Substitutions in a minibinder against a bdelloid BolA-like protein

The surface this binder covers on its target, a BolA-like protein from Bdelloidea, is a helical face together with the strands and loops beside it. It mixes exposed leucines with polar and charged side chains. The binder is a helical miniprotein of 67 residues.

Target sequence: MEINKDSIEKKLRDEFEPIYLHVEDFSGGCGLKFDTTIVSKKFEGKPLLARQRLVNDLLKNEMTEIHALTQKTYTPDEWEKKQQKTMTNPECETKTTSACTGDCGNNKK

Starting binder sequence: SNRLVYEIQWQDMDEILNSPKKFYAFIAMIDRAKERLKGDDNYEKWKEQLDDLRDEMIEQYEKIINQ

Computed backbone of the complex, before any changes:
Amino acid sequence: MEINKDSIEKKLRDEFEPIYLHVEDFSGGCGLKFDTTIVSKKFEGKPLLARQRLVNDLLKNEMTEIHALTQKTYTPDEWEKKQQKTMTNPECETKTTSACTGDCGNNKK
Amino acid sequence: SNRLVYEIQWQDMDEILNSPKKFYAFIAMIDRAKERLKGDDNYEKWKEQLDDLRDEMIEQYEKIINQ
Repeated sequence: MEINKDSIEKKLRDEFEPIYLHVEDFSGGCGLKFDTTIVSKKFEGKPLLARQRLVNDLLKNEMTEIHALTQKTYTPDEWEKKQQKTMTNPECETKTTSACTGDCGNNKK
Repeated sequence: SNRLVYEIQWQDMDEILNSPKKFYAFIAMIDRAKERLKGDDNYEKWKEQLDDLRDEMIEQYEKIINQ
């Protein structure tokens, strides 16, 4: 099986049944470099290290051919809270000072 | 690039947590990785991933040494 973005996505979907999955290709034409965001109920009750181990075990054969693959893993609850904190908080929308600071200026204006 | 973050995320964390020498070397490696990544367009993303891992490793290590 060819190792590419689509094959990685298929494996992640089949194993974790994510409610959200994004695989970004960072290869720049040079190699196989990916960054993944996985939101799955199967991560509930698991600390970050356990989640990383599950993904690494799933993709261990691909890792011998992939130049790099990084991961962000969330439960649905964590994902929802993360979105509420940055996007849907009305207090961030109305403030002109350092609310929502860290210069988040990408999506809140 | 994300190769450095990947190499750190893939290490055997149980082995690291069971050795004080390896644990402190791991924390130093994360700090060095963040310095190397400061010129990267995606630095804030990589920093967040590394900081999350660092914080988790510190929490787990503290549980081990306090038990």

All structures and binding effects here are computed, and none has been measured. The starting binder has no reliably modelled position on the target. Each step makes one substitution in the working design, meaning the best design so far, and is judged against it.

Step 1. Predicted binding improves greatly after M13A. The binder now takes up a defined position, with A13, in its second helix, just grazing target P47 and L49. There is no trustworthy earlier complex for comparison, but methionine is plausibly too bulky to let these surfaces meet. M13A enters the working design.

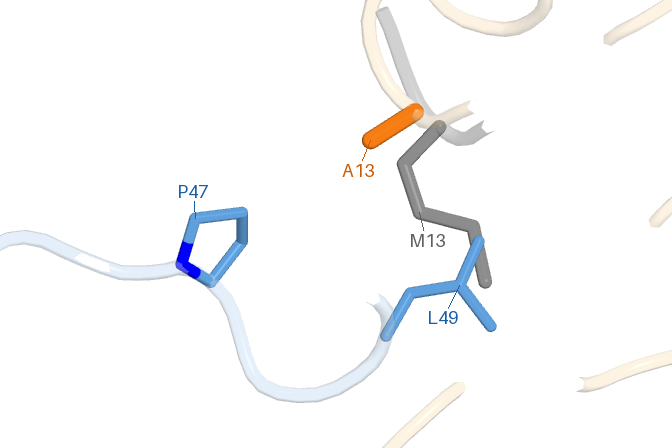
M13A near target P47 and L49, with the old binder superposed on the new pose, the old side chain gray, the new one orange and target residues blue. The close-ups each come from a single predicted structure, whose polar contacts are dashed; only those that persist from model to model count as bonds in the text.

Step 2. The N2Q variant is predicted to bind about as strongly as the working design. N2, in the binder's first helix, lies against target H67 and A68. Glutamine keeps the A68 contact and trades the other for a hydrogen bond to the backbone of target L69. The exchange appears even, and N2 stays.

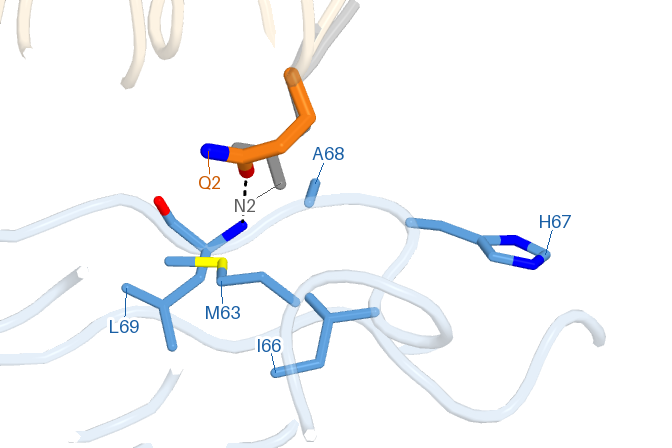
N2Q beside target I66, H67, A68 and L69.

Step 3. With K45Y, the binder's modelled hold loosens sharply. K45, in its fourth helix, rests on target D35 and T70 and forms a salt bridge with the aspartate. With tyrosine, no convincing bound arrangement emerges. A neutral ring cannot replace that charge pair, and its bulk may add to the trouble.

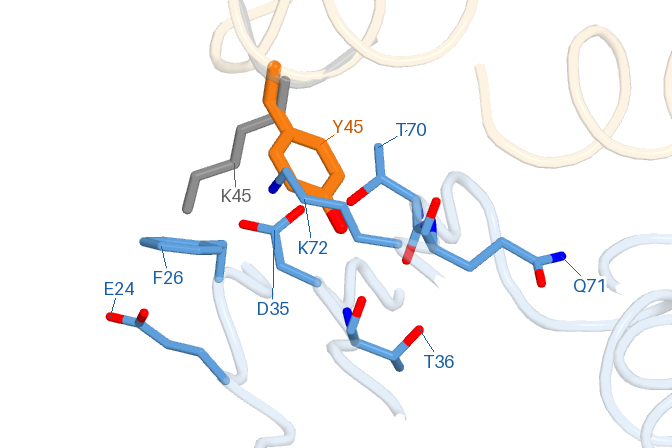
K45Y superposed on the earlier pose, near target F26, D35, T70 and K72.

Step 4. Computed binding deteriorates severely after Q49Y. Binder Q49, a turn further along, contacts target Q52 and Q71, hydrogen bonding to the former and to the backbone of the latter. The tyrosine variant cannot be placed reliably, which suggests that a rigid ring fits poorly between the target's helix and strand.

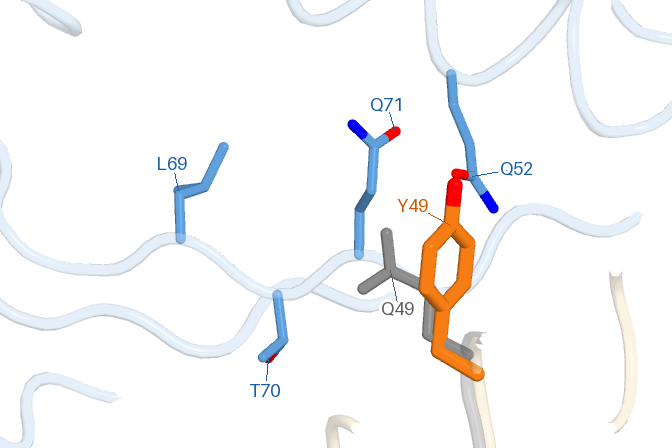
Q49Y superposed on the earlier pose, near target Q52, L69, T70 and Q71.

Step 5. The Q9Y variant is expected to bind less strongly than the working design. Q9, in the binder's first helix, hydrogen bonds to target Q52 and N56. Tyrosine spreads over target Q52, R53 and N56 but bonds only to Q52, which meanwhile loses its contacts with binder Q49 and L53. The broader coverage apparently fails to repay these losses.

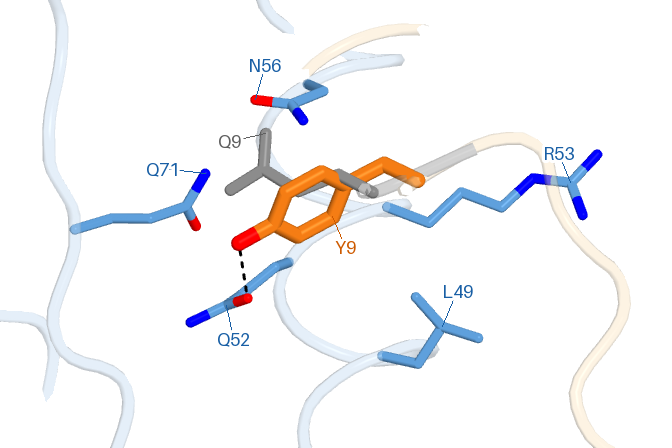
Q9Y with target Q52, R53 and N56.

Step 6. With W10Q, the predicted hold tightens. The tryptophan, in the binder's first helix, lies across target R53, N56 and D57, whereas glutamine hydrogen bonds to D57. An amide probably suits this polar patch better than a large ring. Binder N2 also gains a bond to the backbone of target I66 and binder A13 settles onto target L49, although binder Q49 loses its bond to target Q52. W10Q is carried forward.

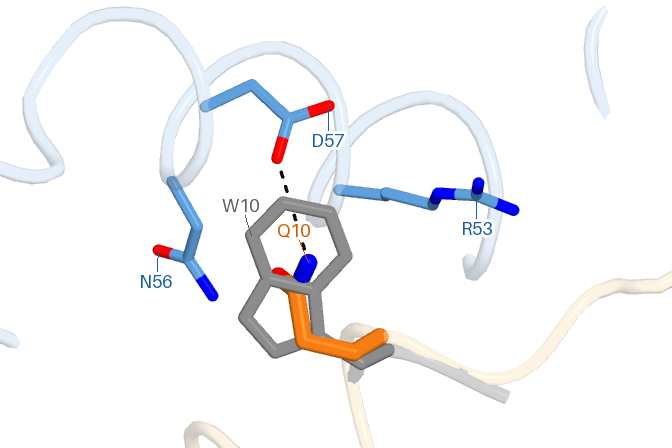
W10Q facing target R53, N56 and D57.

Step 7. Modelled binding falls steeply after E56W. In the binder's fourth helix, E56 touches target P47 and L48 and hydrogen bonds to the L48 backbone. Tryptophan extends the contact to target L49 but gives up that bond, the likely cost. Binder Y6, Q9 and A13 each lose a contact too.

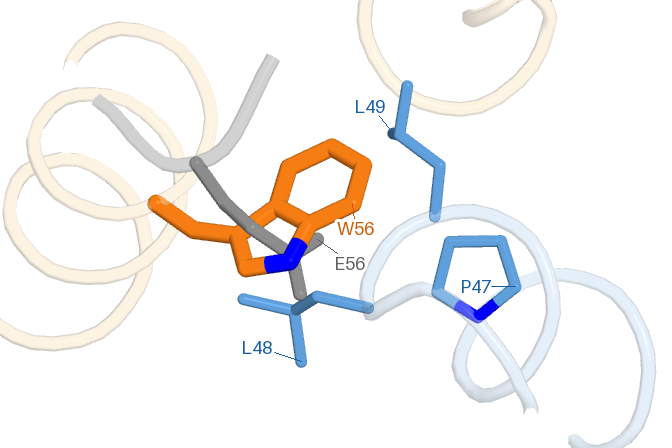
E56W beside target P47, L48 and L49.

Step 8. The E56L variant is predicted to bind far less strongly than the working design. Leucine touches only target L48 and makes no backbone bond, while binder N2 loses its bond to target I66. With a smaller hydrophobic residue also faring badly, the missing polar group is a likelier cause than bulk alone.

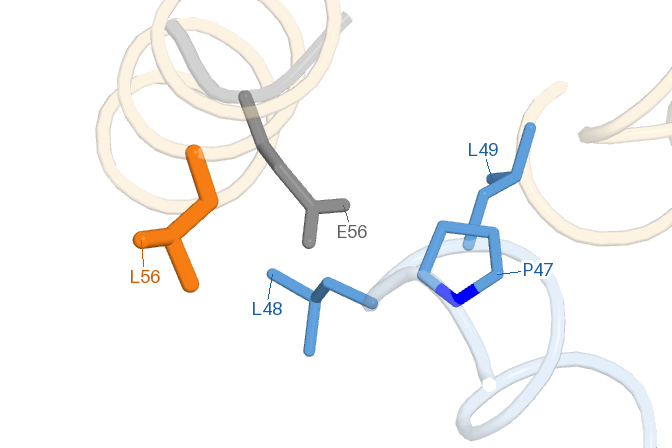
E56L beside target P47, L48 and L49.

Step 9. With Q9Y, now in the design carrying Q10, the computed hold loosens greatly. Glutamine bonds to both target Q52 and N56, but tyrosine engages only Q52. Binder Y6 also leaves target M63, and binder A13 leaves target P47 and L49. Both backgrounds point to the value of the paired hydrogen bonds.

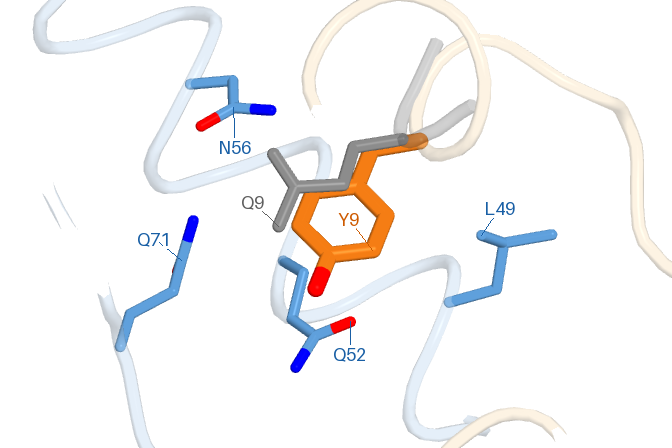
Q9Y with target L49, Q52, N56 and Q71.

Step 10. Predicted binding weakens after Q49R. Arginine runs along target T70, Q71 and K72 without glutamine's bond to the Q71 backbone. It also brings a positive charge close to target K72, whose salt bridge with binder E48 disappears. Repulsion and the lost bonds may all contribute.

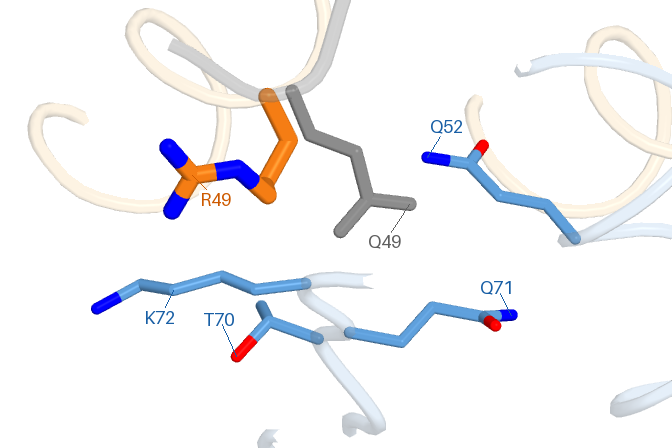
Q49R near target Q52, T70, Q71 and K72.

Step 11. The binder's F26W variant is expected to bind more weakly than the working design. Either ring, projecting from the third helix, rests on target L49. Binder Q49 regains its bond to target Q52, but binder N2, Y6 and A13 each lose an interaction, so the larger ring may shift how the binder sits.

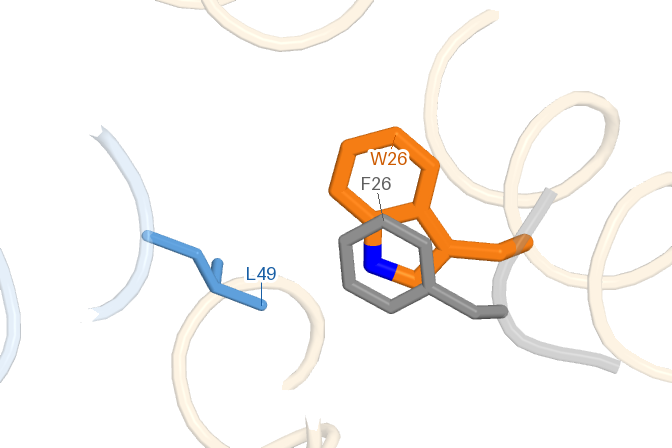
Binder F26W next to target L49.

Step 12. With Q49H, the modelled hold becomes much looser. Histidine still touches target Q71 but no longer bonds to its backbone. Binder Q9 loses its bond to target Q52, while binder N2 gains a backbone bond with target H67. None of the three replacements for binder Q49 shows the bond to target Q71, suggesting that glutamine's reach and amide geometry matter.

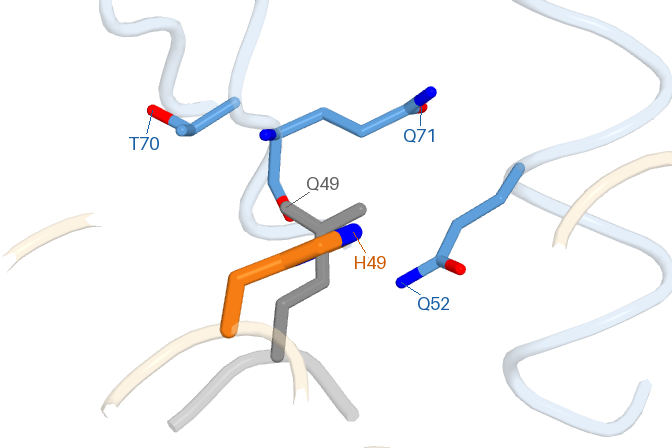
Q49H near target Q52, T70 and Q71.

Step 13. Computed binding remains comparable after D52A. Both residues, in the binder's fourth helix, only brush target L48, so this side chain probably contributes little. Binder Q49 picks up a bond to target Q52 as binder A13 slips off target P47. The working design keeps D52.

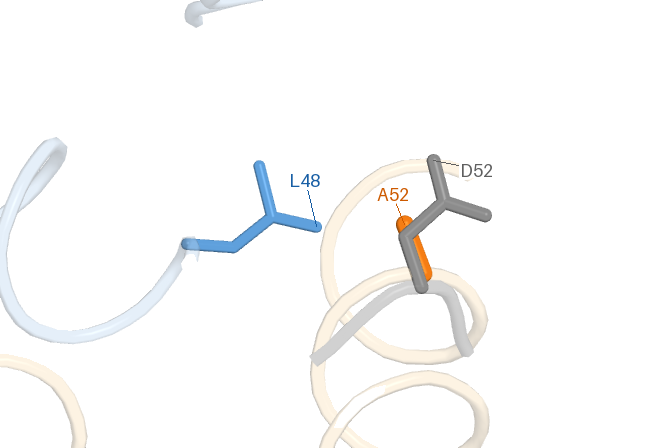
D52A next to target L48.

Step 14. The binder's F26Y variant is predicted to bind less strongly than the working design. Tyrosine makes only glancing contact with target L49, where phenylalanine sits snugly, and binder N2 loses its backbone bond to target L69. Like tryptophan, it adds size and polarity where a plain hydrophobic ring seems preferred.

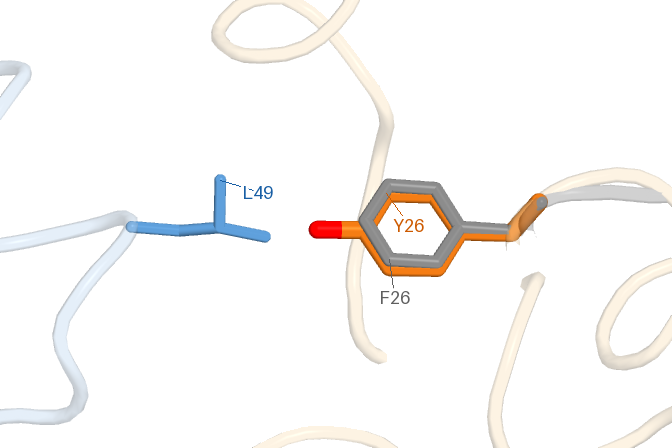
Binder F26Y next to target L49, with the old binder superposed on the new pose.

Step 15. With N2D, the expected hold is essentially unchanged. Asparagine bonds to the backbone of target I66 and L69 and touches H67 and A68 between them, whereas aspartate makes no lasting contact. New hydrogen bonds, from the binder's S1 backbone to that of target H67 and from binder Q49 to target Q52, may compensate. N2 is retained.

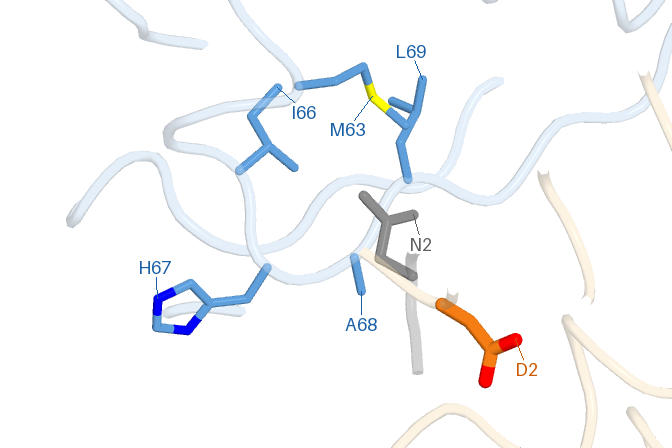
N2D beside target I66, H67, A68 and L69.

Step 16. Predicted binding improves after E56D. Aspartate gives up the contact with target P47 but still touches L48 and bonds to its backbone, and the backbone of binder Q10 gains a bond to target R53. Carboxylates suit the exposed amides at the start of a helix, and the shorter one may let the binder seat better. E56D is kept.

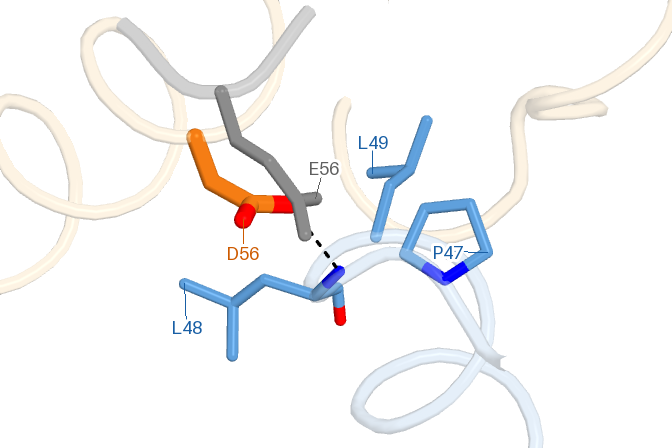
E56D beside target P47, L48 and L49.

The best design overall combines M13A, W10Q and E56D. Its interface is modelled with confidence, and it is predicted to bind far better than the start.

Final binder sequence: SNRLVYEIQQQDADEILNSPKKFYAFIAMIDRAKERLKGDDNYEKWKEQLDDLRDDMIEQYEKIINQ

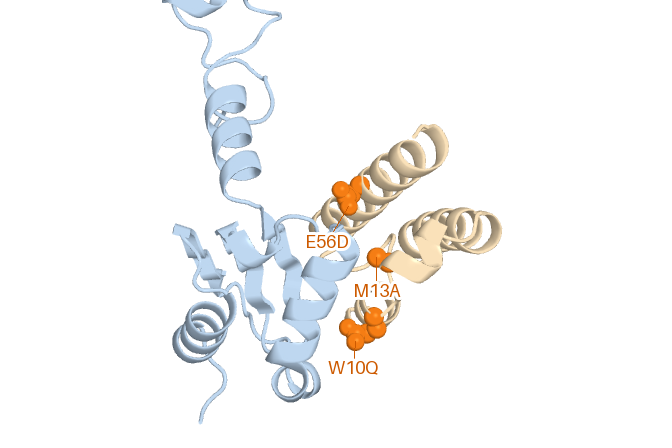
The final complex, with the target pale blue, the binder pale orange and the side chains changed by W10Q, M13A and E56D as orange spheres.

Around target P47, L48 and L49, the predictions favor closely fitted nonpolar residues on the binder: a small alanine at 13 and phenylalanine at 26, alongside L53 and M57. They also favor specific polar partners. These are glutamine at binder 9 for target Q52 and N56, glutamine at 10 for target D57, lysine at 45 for target D35, glutamine at 49 for the target Q71 backbone, and a carboxylate at 56, preferably aspartate, for the target L48 backbone.

Binder Y6 and W46 add packing, and binder D12 and E48 pair with target R53 and K72, though no step varies them. Binder positions 2 and 52 tolerate the changes tried. The predictions argue against aromatic or hydrophobic replacements at the key polar positions, extra bulk against target L49, and positive charge beside target K72.